# Substitutions in a minibinder against a Biomphalaria fatty-acid binding domain protein

The target was the cytosolic fatty-acid binding proteins domain-containing protein from Biomphalaria.

Target sequence: MAQAFAGVWKIQKIEGAEEYFNAIGHAEMAKDIANITEVEVQVVGKTVTTISKFEGKDNKVDIVVLDDTTEKEGPDGVKIVSKAYMDGATFRQEGSAGNDNWKVTRYIQDGASISEIIAKGTTLKITMVKA

Starting binder sequence: GSREIAEIERELARLAREADAETIRELLDRFREVADEGPDDAAAALLTALVEYAEEHPRVREEVEELYERFVEVLRRQ

The two are predicted to dock like this:
């Protein structure tokens, strides 16, 4: 169940960020992700809300509805479409923005929340532990 | 839109009659702040407050969680 991801987390390790963000054309975000001070995940029904907290910046809120299509407009006006679902205890999300595609896999391992984001032949891996 | 916001306010007012009015008043104040301008900090505060309220008030948990999901729909529609 997605409830296993709920809680307040701190980033323990980030692997592959420079390569990932360079590959997707957002090299500046590698610094942004390193400055996250806390991640809160809320699971209400099929809604998974992720609140990323930064020192000195506004929080970023990301909302995903399981078993539904999420559509939003990116900063450049490109339509962003994604679908998320539970594969047993593993969270999976598949998304597109124009011709770009990405996949997210999230699972719990030894009490840690592991996120793997794959795009353009690169993998960003984020390990979080309970705060 | 404004019709969806008015419906959410009506639901919060109904919950105030059935639960702790001070907590519901705080939720209403945070909802109005988000509806007027919508900064991510205000949205995060409201969503967190709704989760906390539902956990502390099991009698109305389902209703508060339904309100949470309705508010999420407002946020997702811009």
């Amino acid at each position: 169940m997605a409830q296993a991801f709920a809680g307040v987390w701190k980033i323990q390790k980030i692997e592959g960020a420079e390569e990932y963000f360079n590959a997707i054309g957002h090299a500046e975000m590698a610094k942004d992700i390193a400055n996250i001070t806390e991640v809160e995940v809320q699971v209400v029904g099929k809604t998974v809300t992720t609140i990323s907290k930064f020192e000195g910046k506004d929080n970023k809120v990301d909302i995903v509805v399981l078993d539904d299509t999420t559509e939003k407009e990116g900063p450049d006006g490109v339509k962003i479409v994604s679908k998320a679902y539970m594969d047993g205890a593993t969270f999976r999300q598949e998304g597109s923005a124009g011709n770009d595609n990405w996949k997210v896999t999230r699972y719990i391992q030894d009490g840690a929340s592991i996120s793997e984001i794959i795009a353009k032949g690169t993998t960003l891996k984020i390990t979080m532990v309970k705060a | 839109g404004s019709r969806e916001i008015a419906e959410i306010e009506r639901e919060l007012a109904r919950l105030a009659r059935e639960a702790d009015a001070e907590t519901i008043r705080e939720l209403l104040d945070r909802f109005r702040e988000v509806a007027d301008e919508g900064p991510d900090d205000a949205a995060a505060a409201l969503l967190t407050a709704l989760v906390e309220y539902a956990e502390e008030h099991p009698r109305v948990r389902e209703e508060v969680e339904e309100l949470y999901e309705r508010f999420v729909e407002v946020l997702r529609r811009q």

All structures and binding effects described here were computed, and none should be taken as established until tested experimentally.

## Leu47Lys+Leu75Met

The starting binder served as the first working design. Its Leu47, on helix 3, grazed target Gln42, Thr49 and Val61, while Leu75, on helix 4, rested against target Ile63. Leu47Lys+Leu75Met, placed in this design, shifted predicted binding very unfavorably and was discarded. The candidate could not be positioned reliably, leaving its contacts unknown. Burying a lysine charge may have been costly, but the two substitutions were not separated.

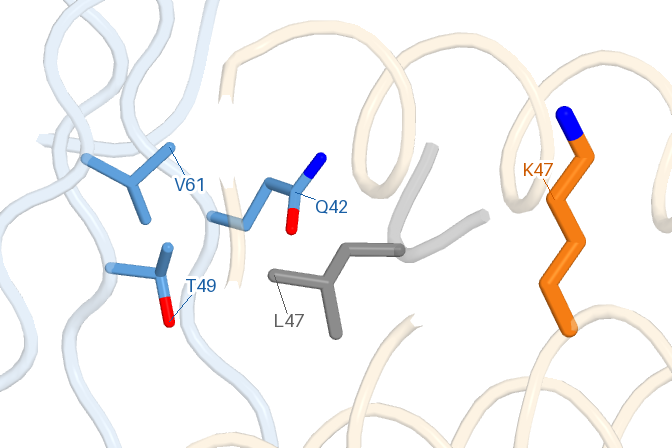
Leu47Lys, overlaid on the working design's pose, with the old side chain in gray, the new one in orange and target Gln42, Thr49 and Val61 in blue. Here and below, any dashes link polar atoms that lie close in one sampled model; the text follows the consensus of the predictions, so the two can differ.

## Leu27Val+Glu69Arg

Binder Leu27, on helix 2, had no consistent target contact, and Glu69, on helix 4, brushed target Val44, Gly45, Lys46 and Thr47. The Leu27Val+Glu69Arg candidate was expected to bind about as well as the working design, which was retained. Neither new residue engaged the target consistently, suggesting that charge at position 69 mattered little.

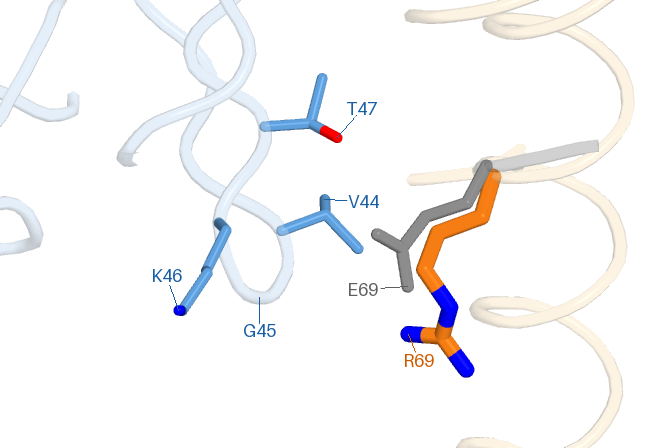
Glu69Arg beside target Val44, Gly45, Lys46 and Thr47.

## Glu65Trp+Tyr68Val

On binder helix 4, Glu65 and Tyr68 both lay against target Val44, and the tyrosine also hydrogen-bonded to target Gln42 and Thr49. Under Glu65Trp+Tyr68Val, the modelled interface became much weaker, and the pair was dropped. No dependable binding geometry emerged. Valine lacks the reach and hydroxyl of tyrosine, a plausible cause, although the bulky tryptophan may have contributed.

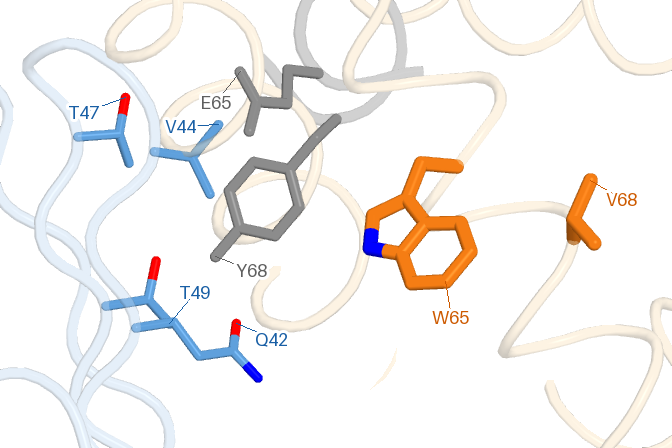
Glu65Trp+Tyr68Val with target Gln42, Val44, Thr47 and Thr49.

## Asp40Asn

Binder Asp40, on helix 3, made only glancing contact with target Asn59, Lys60 and Val61. Introducing Asp40Asn into the working design left predicted binding about where it was, and the substitution was not kept. The asparagine merely skimmed target Val61, so the negative charge seemed dispensable at this peripheral site.

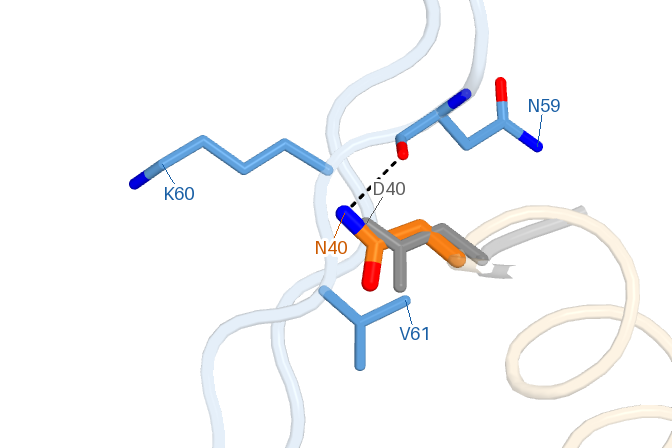
Asp40Asn near target Asn59, Lys60 and Val61.

## Tyr68His

This substitution replaced only the binder tyrosine that bonded to target Gln42 and Thr49 and covered Val44. The Tyr68His candidate was predicted to bind far less tightly than the working design and was set aside. Its placement was too uncertain to assign contacts. Histidine is aromatic and can form hydrogen bonds, but it was probably too short to reach the same partners.

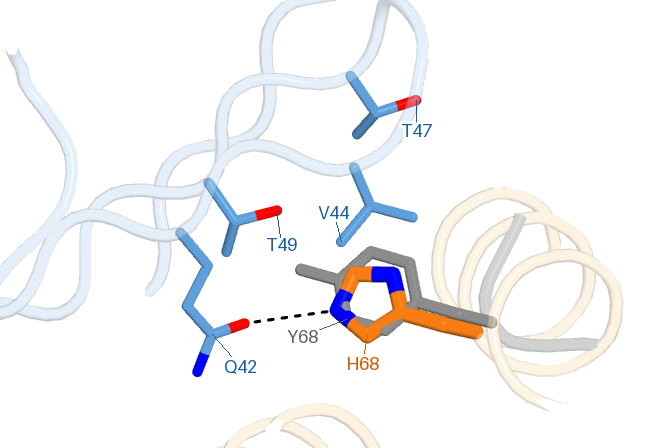
Tyr68His with target Gln42, Val44, Thr47 and Thr49.

## Tyr68Ile

The same binder tyrosine, with its contacts to target Gln42, Val44 and Thr49, was exchanged for an aliphatic residue. With Tyr68Ile, the computed interface weakened greatly, and the working design kept its tyrosine. No trustworthy complex was obtained. Hydrophobicity alone apparently could not replace a long ring tipped with a hydrogen-bonding group.

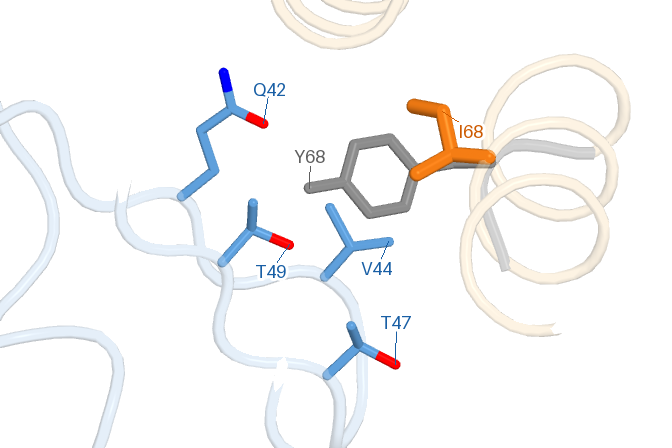
Tyr68Ile with target Gln42, Val44, Thr47 and Thr49.

## Leu47Thr

Binder Leu47 lay only lightly against target Gln42, Thr49 and Val61. Leu47Thr, made alone in the working design, moved predicted binding sharply in the unfavorable direction and was rejected. The binder no longer had a well-defined position on the target. The leucine's faint contacts did not explain so large a loss; it may have excluded water or supported the binder's helices in a way that a small, β-branched threonine could not.

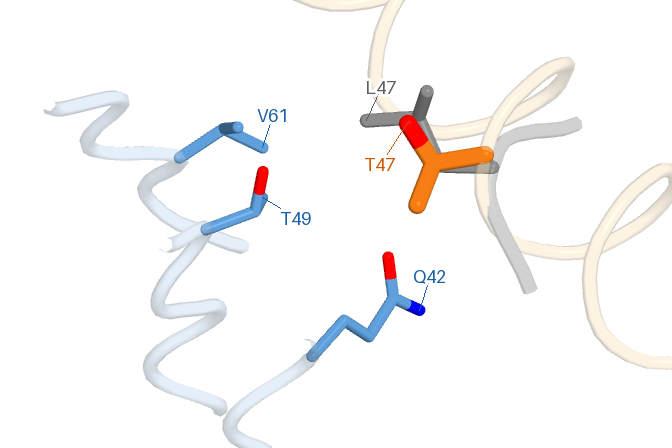
Leu47Thr, overlaid on the working design's pose, with target Gln42, Thr49 and Val61.

## Leu47Ser

Serine next replaced the binder leucine bordering target Gln42, Thr49 and Val61. The Leu47Ser candidate was expected to bind much less tightly than the working design and was not adopted. Its contacts could not be determined. Because serine is unbranched, the loss of nonpolar bulk offered a better shared explanation than threonine's branching.

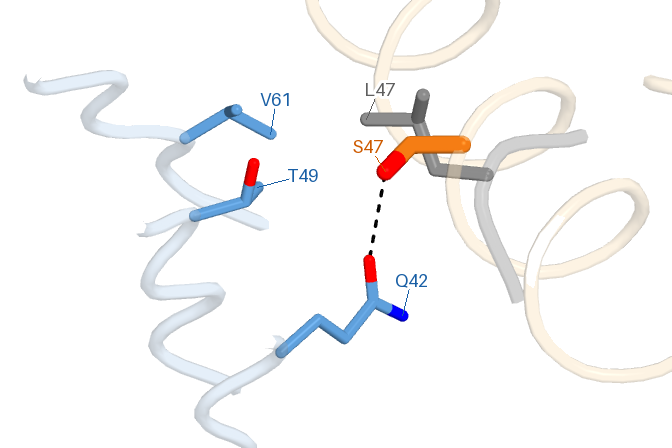
Leu47Ser with target Gln42, Thr49 and Val61.

## Val51Thr+Val72Leu

Binder Val51, on helix 3, pressed against target Gln42, and Val72, on helix 4, sat against target Thr47 and Ile63. Under Val51Thr+Val72Leu, the interface was predicted to become far weaker, so both valines stayed. The modelled arrangement was unreliable. Added polarity at position 51 or added length at position 72 could have disturbed a close fit, but neither was tested alone.

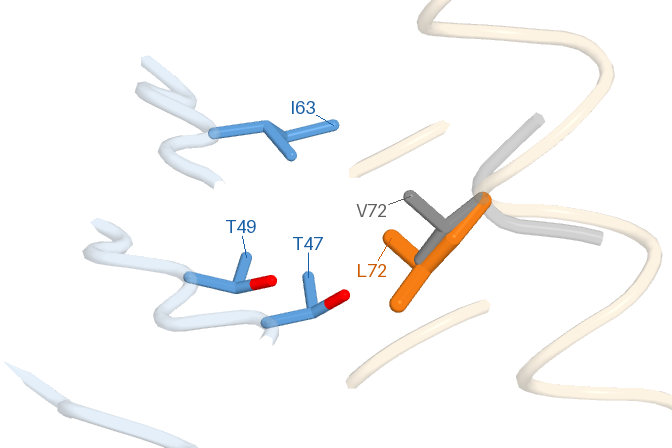
Val72Leu with target Thr47, Thr49 and Ile63.

## Asp40Ser+Leu47Asn

Both binder residues made marginal contacts, Asp40 with target Asn59, Lys60 and Val61, and Leu47 with target Gln42, Thr49 and Val61. In the working design, Asp40Ser+Leu47Asn caused a large unfavorable shift in computed binding and was discarded. No credible docking resulted. Asparagine was the likelier cause, given the earlier polar replacements of Leu47, although an effect of the serine could not be excluded.

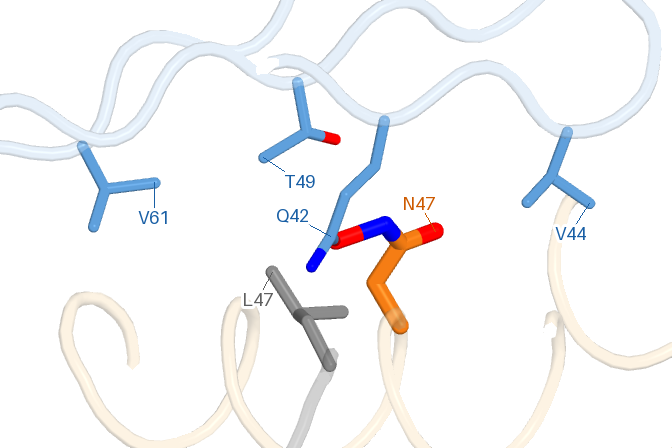
Leu47Asn with target Gln42, Val44, Thr49 and Val61.

## Glu52Arg+Glu69Leu

Binder Glu52, on helix 3, had no lasting target contact, while Glu69 skirted the target segment from Val44 to Thr47. The Glu52Arg+Glu69Leu candidate was predicted to bind more tightly than the working design and replaced it.

Arg52 formed a salt bridge with target Glu40, and Leu69 settled against target Val44. Each change made chemical sense: one offered a positive charge to a target carboxylate, and the other offered a nonpolar surface to a valine. Their separate contributions to the gain remained unknown.

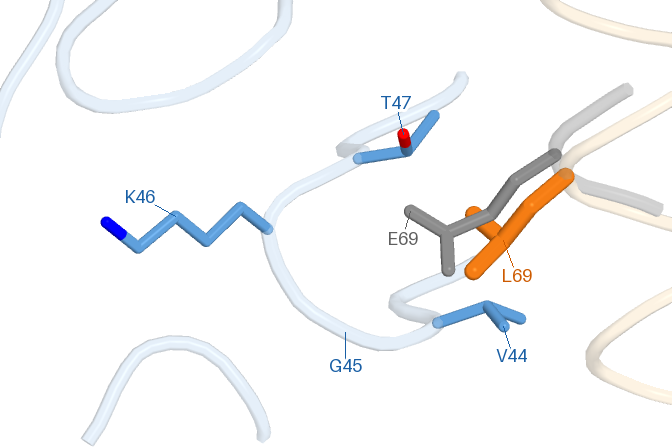
Glu69Leu beside target Val44, Gly45, Lys46 and Thr47.

## Val72His

In the new working design, binder Val72 still contacted target Thr47 and Ile63. Under Val72His, the modelled interface became weaker, and valine was retained. Histidine kept those neighbors and added a hydrogen bond to target Thr49, so the contacts alone did not account for the decline. The bond may not have repaid the cost of fitting a larger, more polar group beside the isoleucine.

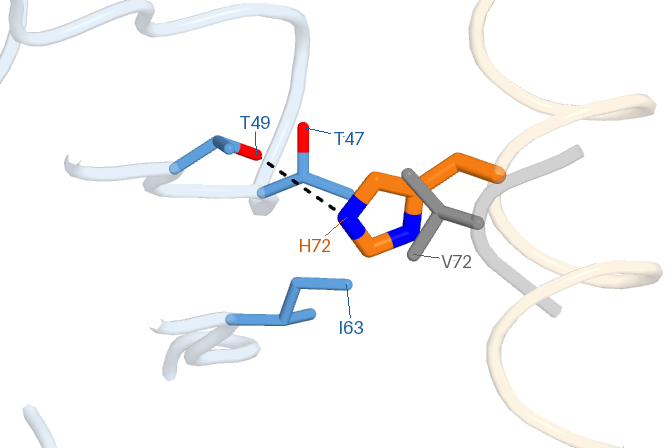
Val72His with target Thr47, Thr49 and Ile63.

## Glu65Ser+Leu69Phe

Binder Glu65 and Leu69, a helical turn apart, both leaned on target Val44. Placing Glu65Ser+Leu69Phe in the working design shifted predicted binding unfavorably, and the pair was not carried forward. Phe69 maintained packing with target Val44, whereas Ser65 scarcely reached it. Reduced coverage of the valine may explain the result, though a poorer fit of the rigid phenyl ring was also possible.

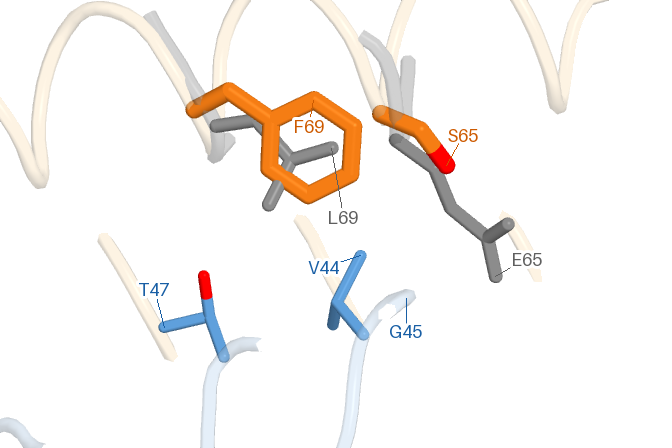
Glu65Ser+Leu69Phe with target Val44, Gly45 and Thr47.

## Asp40Lys

This substitution reversed the charge of binder Asp40, at the fringe of target Asn59, Lys60 and Val61. The Asp40Lys candidate was expected to bind about as tightly as the working design, which stayed in place. Lys40 only grazed target Asp58. Elsewhere, binder Thr48 gained a hydrogen bond to target Glu40, while binder Arg76 lost the salt bridge to target Asp68 that it had in the working design. These changes may have offset each other.

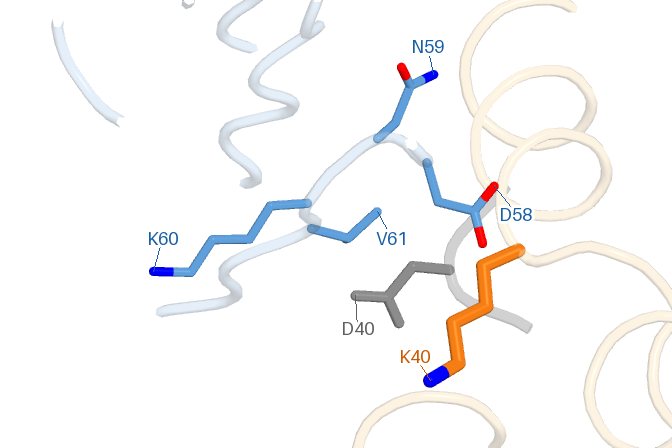
Asp40Lys near target Asp58, Asn59, Lys60 and Val61.

## Asp41Ala

Binder Asp41, on helix 3, hydrogen-bonded to the side chain and backbone of Asn59 in a target loop, but also pressed against the like-charged target Asp58. With Asp41Ala, the predicted interface became stronger, and this candidate became the working design.

Ala41 rested against target Asn59 and made a backbone hydrogen bond to target Asp58. Binder Asp40 also gained a backbone hydrogen bond to that aspartate, although its own charge now lay nearby. Relieving repulsion at position 41 probably outweighed the lost hydrogen bonds, and the small, helix-favoring alanine may have let the loop approach the binder backbone.

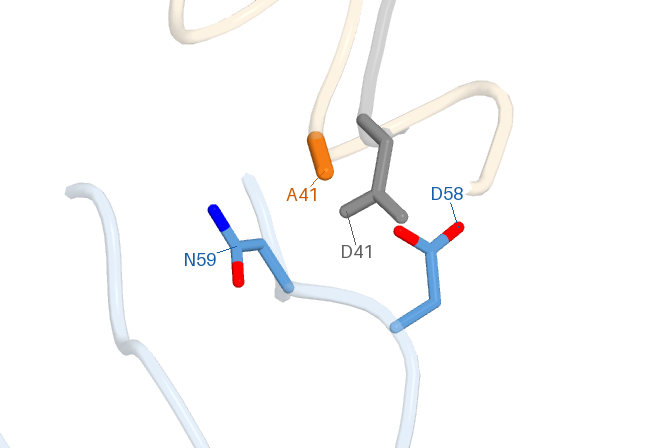
Asp41Ala with target Asp58 and Asn59.

## Leu47Thr+Arg76Trp

Binder Leu47 now lightly touched target Gln42 and Thr49. Arg76, on binder helix 4, lay across target Ile63 and Val65 and formed a salt bridge with target Asp68. Leu47Thr+Arg76Trp, added to the working design, shifted computed binding very unfavorably and was rejected. The new contacts could not be established. Tryptophan cannot form a salt bridge, but Leu47Thr alone had already caused a large predicted loss, so the effect of Arg76Trp stayed unresolved.

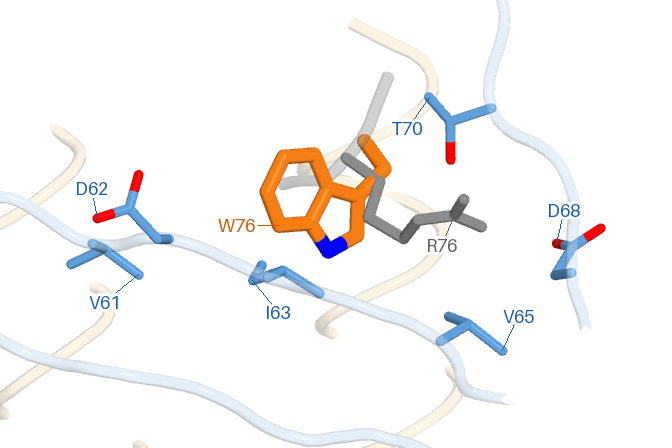
Arg76Trp, overlaid on the working design's pose, with target Val61, Asp62, Ile63, Val65, Asp68 and Thr70.

## Ala41Arg+Tyr68Ile

Binder Ala41 adjoined target Asp58 and Asn59, while Tyr68 hydrogen-bonded to target Gln42 and Thr49 and lay against Gln42 and Val44. The Ala41Arg+Tyr68Ile candidate was predicted to bind far less tightly than the working design and was dropped. Its orientation on the target was uncertain. Losing the tyrosine probably sufficed, as it had earlier, so little could be inferred about arginine at position 41.

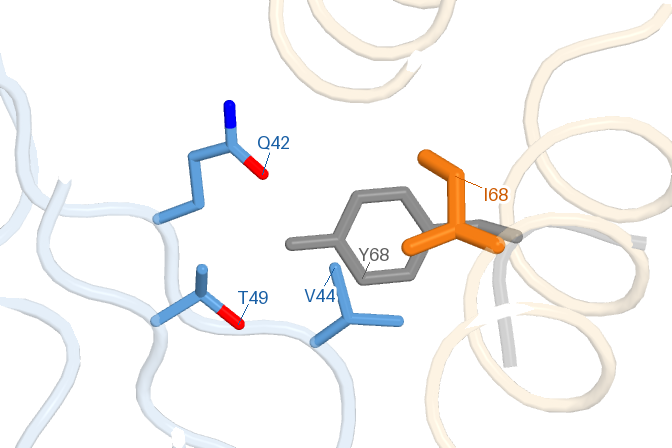
Tyr68Ile with target Gln42, Val44 and Thr49.

## Asp41Ala+Glu52Arg+Glu69Leu

The best design overall carried Asp41Ala+Glu52Arg+Glu69Leu. Its predicted binding was far better than that of the starting binder, and its interface was modelled with confidence.

Final binder sequence: GSREIAEIERELARLAREADAETIRELLDRFREVADEGPDAAAAALLTALVRYAEEHPRVREEVEELYLRFVEVLRRQ

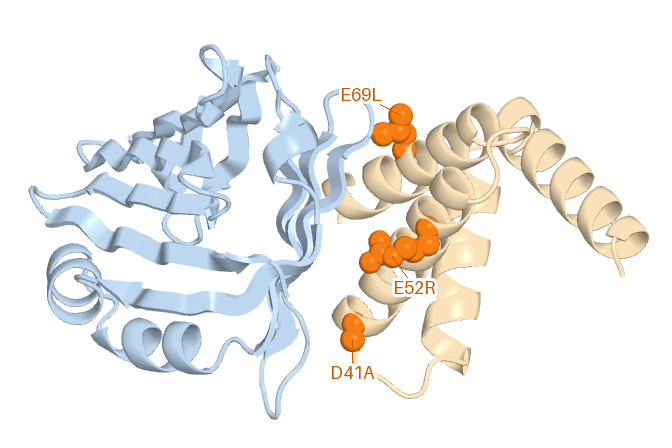
The final complex, with the target in pale blue, the binder in pale orange and the side chains of Asp41Ala+Glu52Arg+Glu69Leu as orange spheres.

The predictions favored a binder that laid helices 3 and 4 across the target's strands. The clearest requirements were tyrosine at binder position 68, combining packing with hydrogen bonds to target Gln42 and Thr49, and nonpolar leucine at position 47, despite its light contacts. Compact valine suited position 72, beside target Thr47 and Ile63. Binder Ala44, Thr48, Val51, Glu65, Leu75 and Arg76 also lined the interface, although none was varied alone.

Around this center, the predictions favored a small, neutral residue at binder position 41 and, as a pair, arginine at 52 facing target Glu40 and leucine at 69 covering target Val44. Binder position 40 tolerated negative, neutral and positive side chains. The features to avoid, by these predictions, were polar residues at 47, shorter replacements for Tyr68, histidine at 72 and a carboxylate at 41 pressed against target Asp58.